# Mutations in a nanobody designed against a PI-PLC Y-box domain-containing protein

The target was a bacterial PI-PLC Y-box domain-containing protein.

Target sequence (possibly one domain of the protein): MDFNKKLMFEYKNYKGEVSLRHVYPQGIRYGSTEWHPEEQWLLKAWDYAKGDYREFAMKDILEFM

Starting nanobody, numbered sequentially along the chain: QVQLVESGGGLVQAGGSLRLSCAASGNILKNYIFGWYRQTPGSQRELVATIINLDTDDAGNTNYVDSVKGRFTISGDNAKNTVYLQMSSLKPEDTAVYYCNLQQLPKDTDDTYNYWGQGTQVTVSS

Modelled complex:
Amino acid sequence: MDFNKKLMFEYKNYKGEVSLRHVYPQGIRYGSTEWHPEEQWLLKAWDYAKGDYREFAMKDILEFM
Amino acid sequence: QVQLVESGGGLVQAGGSLRLSCAASGNILKNYIFGWYRQTPGSQRELVATIINLDTDDAGNTNYVDSVKGRFTISGDNAKNTVYLQMSSLKPEDTAVYYCNLQQLPKDTDDTYNYWGQGTQVTVSS
């Protein structure tokens, strides 16, 4: 994973719905969030479509484009 | 609901050009991604290009798969809720049904909403 360029990946949400995400990665951490109460690897990234930062559960990233 | 209508497909000789259009209508949210995908019989639908939120001029709003970089250009017209795919230097390998996709990504939820057009055939002859 290259943190110096934009990434595009398929992501599975909490309902099992798959979406294409376009992000600028900021870093990874091991921890939890409100949406992911079990500790796990999380990707923090700027989400271009939403215009905000978000954390993605790395286990739910299905395929990089 | 959102409806997508593609147009501009057809038969073209290798090396030629086509411009696809996708007009969107209905309740379009603020945060979304338009995409062009293509599919040949017996294969999975493949991403071609994306454009994010037509109401911004951010140069980073587009992305392309490697096989079409330098040949295809995705663009949009915010006033018409329309996206385009300008295809140049067409090859027989570009022959496929091309689908417009709108993926709505509301900011306050992890829900996603996907809409697909009916597809438009592009056939590139040798």

All structures and effects on binding described here were computed predictions, not laboratory measurements.

(1) Thr50Ser, in the binder's CDR2, was predicted to compromise binding relative to the starting design, which remained the reference. Thr50 had only grazed target Met8 and Leu20, yet with serine no reliable complex was obtained. Such light contacts did not explain why losing a methyl group mattered.

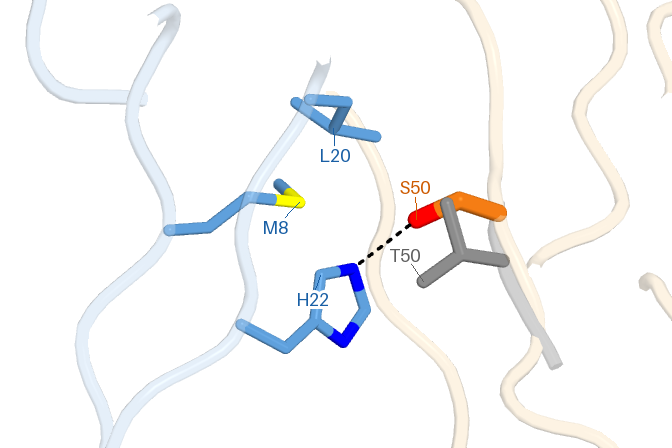
Thr50Ser near target Met8, Leu20 and His22, with the old side chain gray, the new one orange and target residues blue. Only one of the repeated predictions is pictured each time, with dashes for its possible hydrogen bonds; the text goes by what most predictions agree on, which may be fewer bonds.

(2) Ile52Met, Leu105Met and Asn114Asp were combined, and predicted affinity worsened greatly. Binder Ile52 had rested against target His22, Tyr48 and Ala49, and binder Leu105 against target Lys50, while binder Asn114 had brushed target Val18. The mutant could not be placed with confidence, and no single mutation could be blamed.

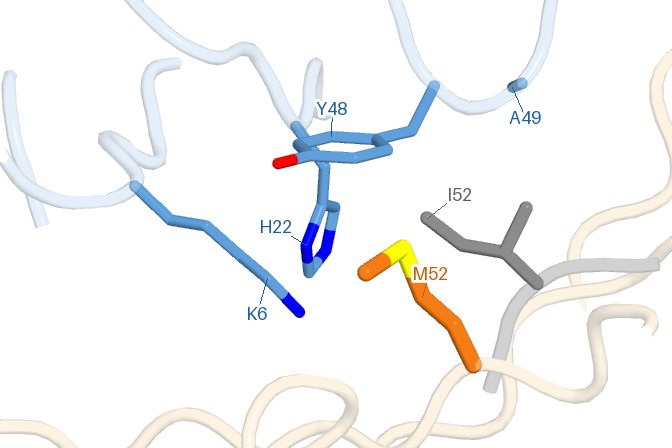
Ile52Met with target Lys6, His22, Tyr48 and Ala49.

(3) With Lys107Thr in CDR3, modelled binding went down. Lys107 had lain against target Asp52, whereas threonine only skimmed target Lys50, which also lost its packing with binder Leu105. The longer, positive side chain may have better suited its acidic neighbour, and it was retained.

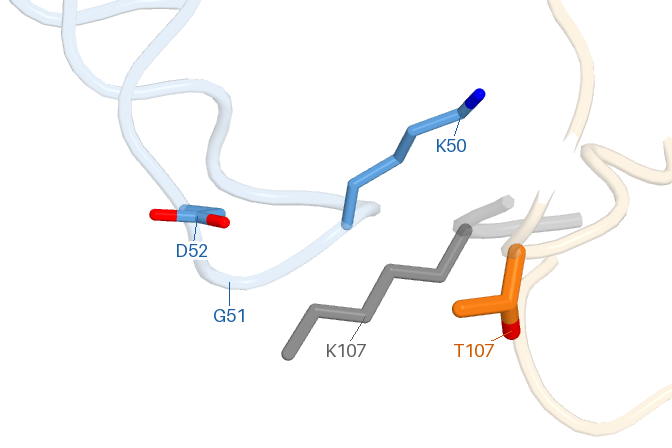
Lys107Thr with target Lys50, Gly51 and Asp52.

(4) Ile52Tyr, Asp110Lys and Asp111Tyr together were expected to compromise binding severely. Binder Asp110 had formed salt bridges with target Arg21 and Arg54, and binder Asp111 with target Lys15. No dependable binding mode emerged. Removing both acids and placing lysine near the arginines was a plausible cause, although position 52 changed too.

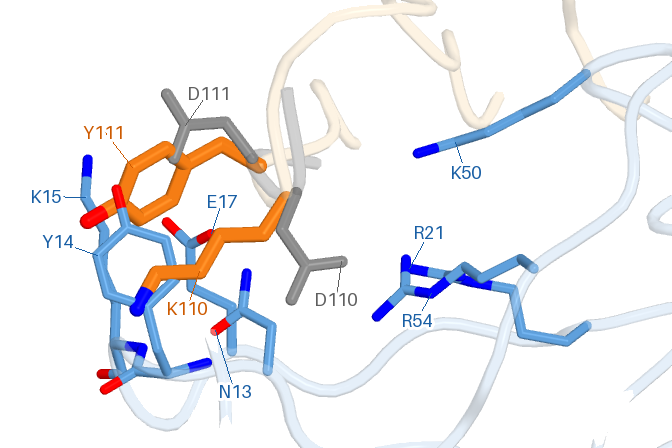
Asp110Lys and Asp111Tyr laid onto the reference pose, with target Lys15, Arg21 and Arg54.

(5) Tyr32Thr was introduced in CDR1, and predicted affinity was roughly maintained. Both side chains made only marginal contact with target Ala49, suggesting that the ring added little to this interface. The mutation was not carried forward.

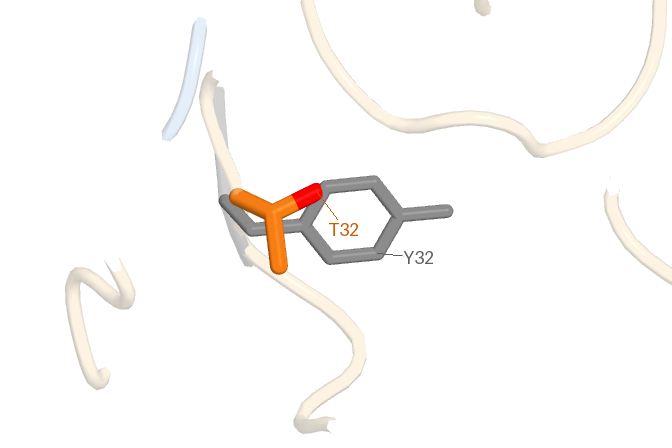
Tyr32Thr, with no target residue near enough to be drawn.

(6) With Ile52Leu, Asp110Gly and Asp111Asn, computed binding fell sharply, and the binder's placement became uncertain. Neutralizing Asp111 would have relieved its repulsion from target Glu17, but neither glycine nor asparagine could preserve the CDR3 salt bridges. Glycine may also have loosened the loop. The starting design remained the reference.

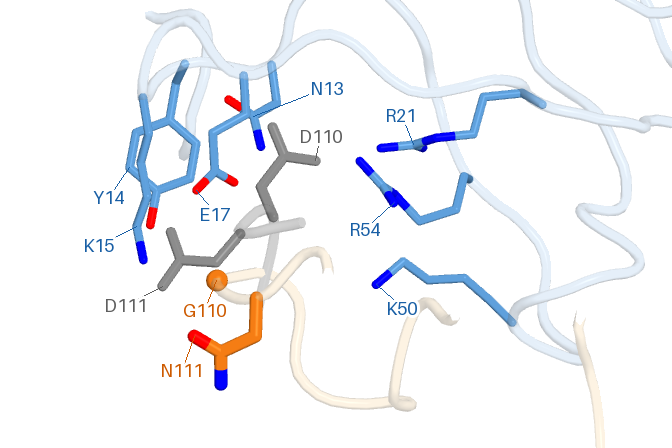
Asp110Gly and Asp111Asn with target Lys15, Glu17, Arg21 and Arg54.

(7) Leu105Ser, in CDR3, was predicted to improve binding greatly and gave the new reference. Leucine had simply packed against target Lys50. Serine kept that contact and added a hydrogen bond to target Arg54 and a backbone-to-backbone bond with target Ala49. The pose shifted: binder Ile33 gained target His22 and Tyr48, while binder Leu47 left target Met8 and Met65. A small polar residue probably let the loop settle closer.

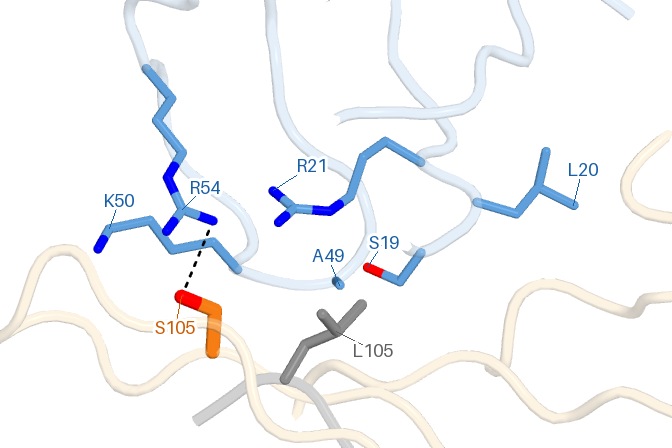
Leu105Ser with target Ala49, Lys50 and Arg54.

(8) Tyr32Asn was introduced, and predicted affinity worsened. Either residue scarcely reached target Tyr48 and Ala49, but hydrogen bonds from binder Ser105 to target Arg54 and from the binder Pro106 backbone to target Lys50 disappeared. The cost therefore seemed indirect, passing through CDR3.

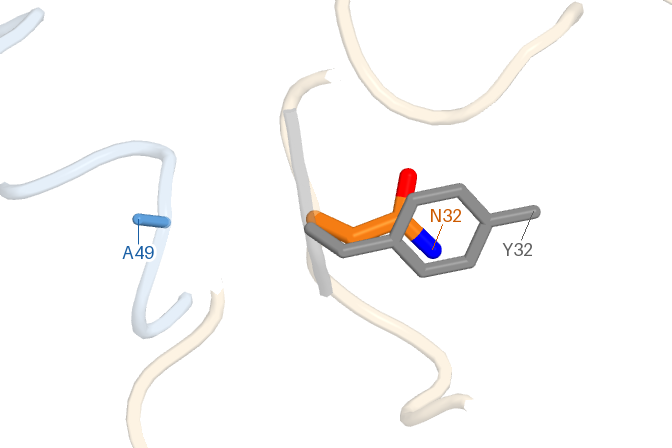
Tyr32Asn with target Ala49.

(9) With Ile52Val in CDR2, modelled binding dropped steeply. Valine still lay against target His22 and Tyr48, as isoleucine had, so the contacts did not account for the loss. The shorter side chain may have filled that surface less completely.

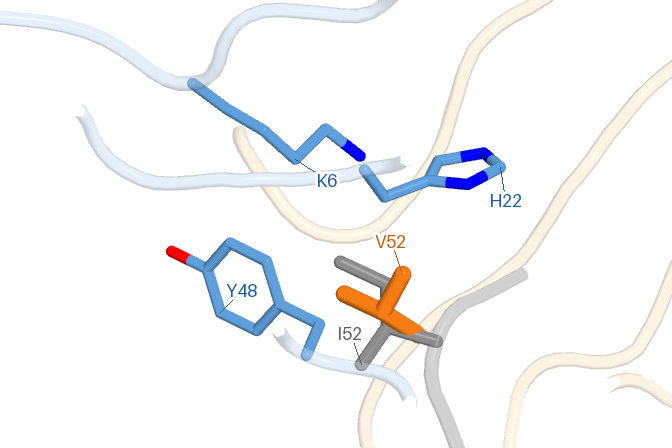
Ile52Val with target Lys6, His22 and Tyr48.

(10) Tyr32Trp, Pro106Asp and Asp110Ser together were expected to impair binding severely, and no reliable complex was found. In the reference, binder Asp110 packed against target Trp35 and paired with target Arg54, while the binder Pro106 backbone bonded to target Lys50. Losing the salt bridge and proline's rigidity could have unsettled CDR3, though the bulkier residue 32 may have contributed.

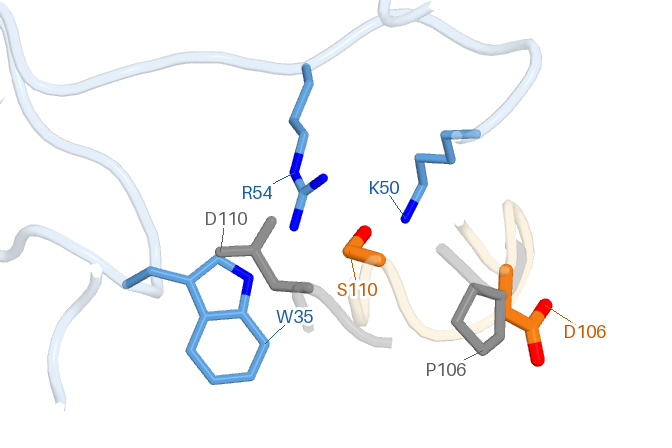
Asp110Ser and Pro106Asp laid onto the reference pose, with target Trp35, Lys50 and Arg54.

(11) Asn114His was made in CDR3, and predicted affinity worsened greatly. A hydrogen bond to target Ser19 gave way to simple packing. Binder Gln103 also lost target Ala49, and binder Asp110 lost target Trp35 and its backbone bond to target Arg54. The larger ring apparently disturbed the loop beyond its own site.

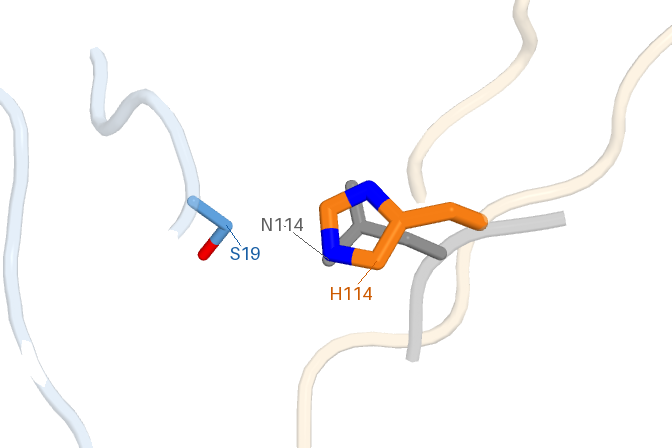
Asn114His with target Ser19.

(12) With Ser105Tyr, Lys107Tyr and Asp110Val, computed binding fell sharply, leaving no trustworthy pose. The replaced side chains had all made polar contacts: binder Ser105 and Asp110 with target Arg54, and binder Lys107 with the target Gly51 backbone. Bulky or nonpolar replacements probably disrupted this network, so the reference was unchanged.

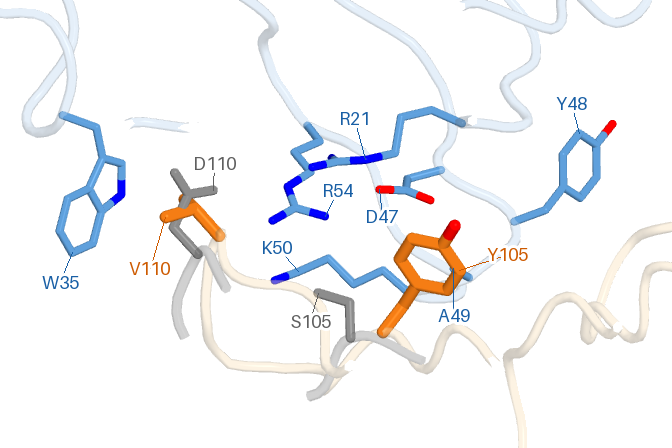
Ser105Tyr and Asp110Val laid onto the reference pose, with target Trp35, Ala49, Lys50 and Arg54.

(13) Ile33Val, Ile52Tyr and Asp110Tyr together were predicted to improve binding, and this design became the reference. Binder Val33 kept isoleucine's partners, while binder Tyr52 reached target Lys6 as well as His22 and Tyr48. Binder Tyr110 gave up the salt bridge but lay against target Trp35, His36 and Arg54 and hydrogen-bonded to the target Glu55 backbone. Binder Leu47 regained target Met8 and Met65. Broader aromatic packing may have outweighed the lost polar contacts, including that of binder Ser105 with target Arg54, but no mutation was tested alone.

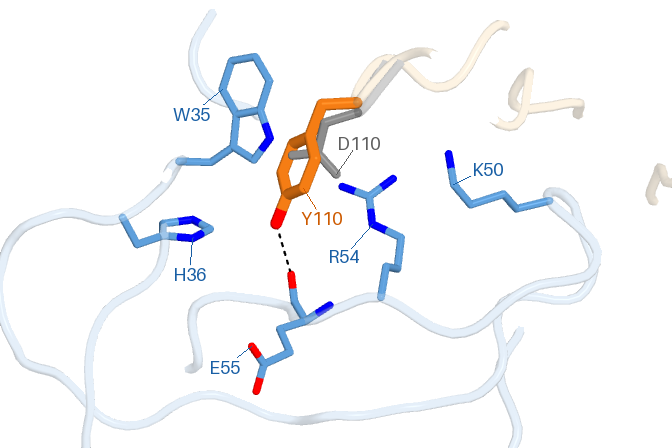
Asp110Tyr with target Trp35, His36, Arg54 and Glu55.

(14) Asn31Gln, Tyr52Asp and Asn114Arg were combined, and predicted affinity worsened greatly, with no well-defined complex. Aspartate removed the ring that had covered target Lys6, His22 and Tyr48, and arginine was perhaps too long to reproduce the bond to target Ser19. Neither effect could be separated from lengthening binder residue 31.

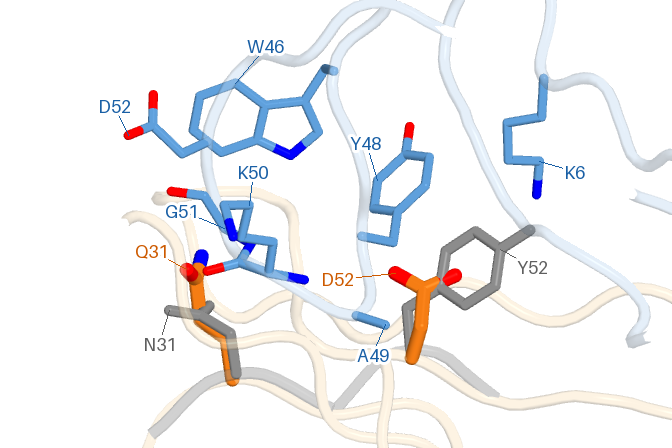
Tyr52Asp and Asn31Gln laid onto the reference pose, with target Lys6, Tyr48, Lys50 and Gly51.

(15) With Tyr32Asn, now made in design 13, modelled binding went down. The residue stayed peripheral, but binder Lys107 lost its bond to the target Lys50 backbone. Binder Tyr110 gained target Tyr14 while losing its packing with target His36 and its bond to target Glu55. The effect again appeared to be indirect.

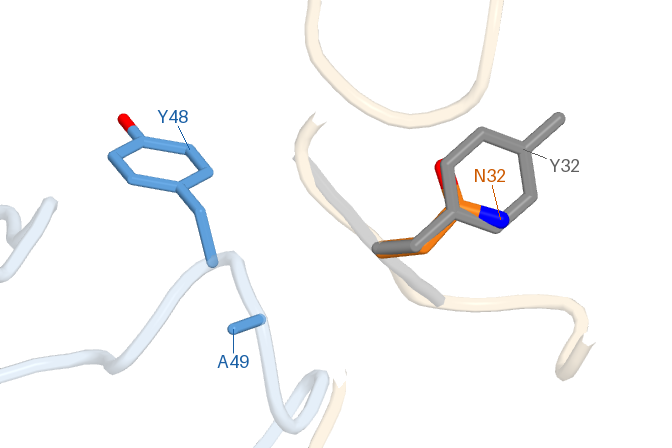
Tyr32Asn with target Tyr48 and Ala49.

(16) Asn31Tyr, Tyr32Asn and Leu54Met together were expected to improve binding, and all entered the reference. Binder Tyr31 lay over target Lys50 and Gly51, as asparagine had, and binder residue 54 made no persistent contact before or after. Binder Tyr110 traded packing with target His36 and Arg54 for target Tyr14. Because Tyr32Asn alone had been unfavorable, the gain presumably depended on one or both of the other mutations. A broader ring at 31 was one possibility, but the contacts did not settle it.

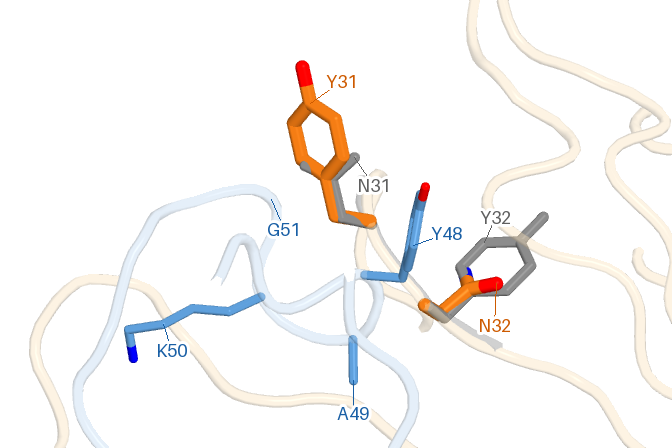
Asn31Tyr and Tyr32Asn with target Tyr48, Ala49, Lys50 and Gly51.

(17) Ser105Phe was introduced, and predicted affinity worsened greatly. Serine had hydrogen-bonded to target Lys50 and, through its backbone, to target Ala49; the mutant could not be reliably positioned. Phenylalanine lacks the hydroxyl and probably crowded the site, consistent with serine's earlier advantage over leucine.

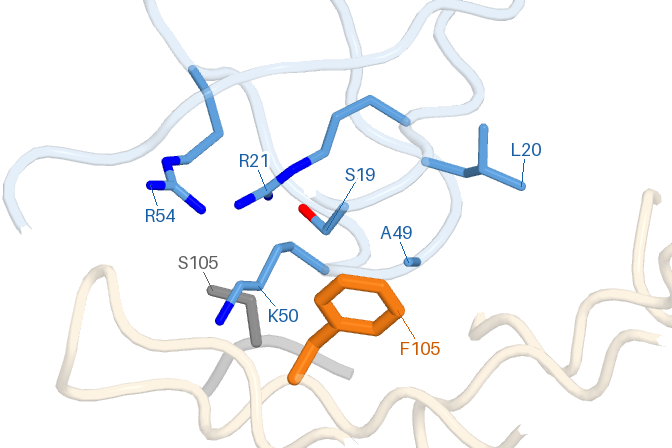
Ser105Phe with target Ala49, Lys50 and Arg54.

(18) With Val33Leu in CDR1, computed binding dropped steeply and the pose became doubtful. Valine, like isoleucine before it, had fitted against target His22, Tyr48 and Ala49. Both branch at the beta carbon, whereas leucine branches farther out, suggesting that shape mattered beyond hydrophobicity.

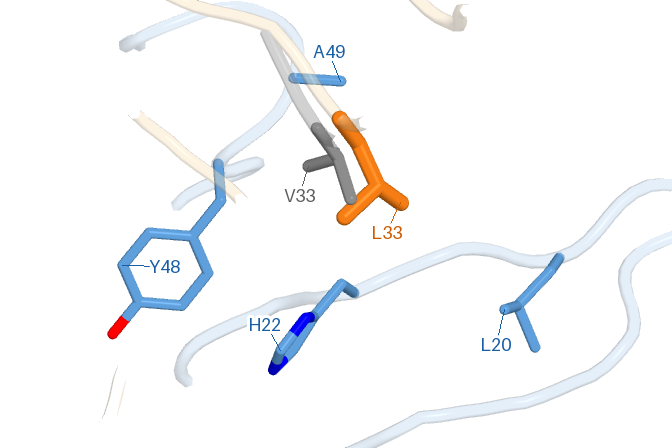
Val33Leu with target Leu20, His22, Tyr48 and Ala49.

(19) Lys107Gly was predicted to compromise binding severely. Lysine's hydrogen bond to the target Gly51 backbone was replaced by a bond from glycine's backbone to target Lys50, and binder Ser105 lost its hydrogen bond to that residue. Removing the side chain probably cost CDR3 an anchor and made it more flexible.

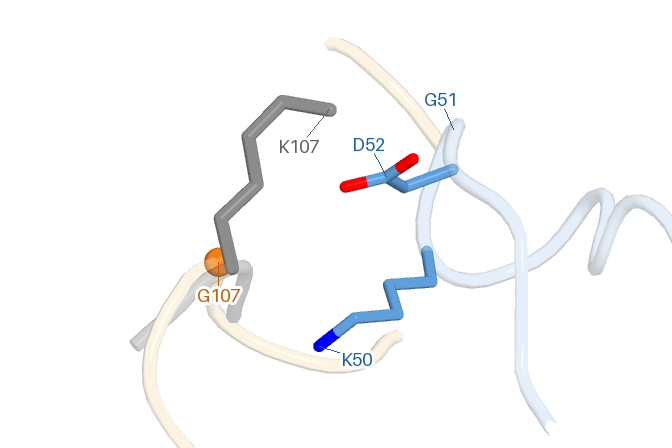
Lys107Gly with target Lys50, Gly51 and Asp52.

Design 16 was the best overall, with a confidently modelled interface and far better predicted binding than the start. It carried Asn31Tyr, Tyr32Asn, Ile33Val, Ile52Tyr, Leu54Met, Leu105Ser and Asp110Tyr.

Final sequence: QVQLVESGGGLVQAGGSLRLSCAASGNILKYNVFGWYRQTPGSQRELVATIYNMDTDDAGNTNYVDSVKGRFTISGDNAKNTVYLQMSSLKPEDTAVYYCNLQQSPKDTYDTYNYWGQGTQVTVSS

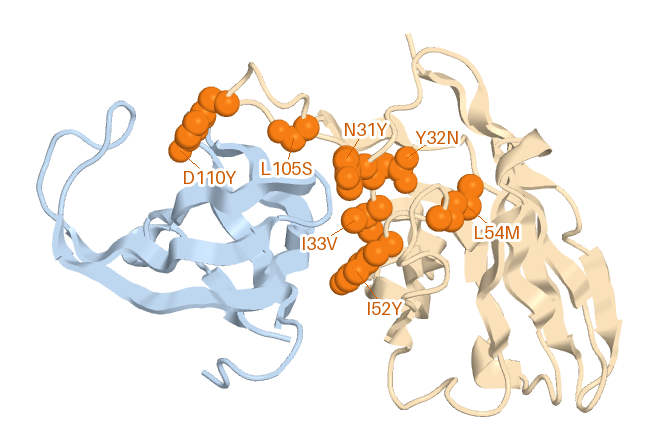
The final complex, with the target pale blue, the binder pale orange and side chains that differ from the start as orange spheres.

The predictions favored a binder that covered target His22, Tyr48 and Ala49 with well-fitted side chains: beta-branched valine or isoleucine at binder position 33, and a large residue, tyrosine or isoleucine, at 52. Along target Ala49 to Gly51, they favored a hydrogen-bonded CDR3, with small, polar serine at 105, the clearest single gain, and lysine at 107. Binder Asn114 suited target Ser19. Tyrosines at binder positions 110, against target Tyr14 and Trp35, and 31, against target Lys50 and Gly51, were supported only in combination with other mutations. The predictions disfavored bulky hydrophobic residues at 105, leucine at 33, valine at 52, shortening of 107, histidine at 114 and, less strongly, serine at 50 or asparagine alone at 32.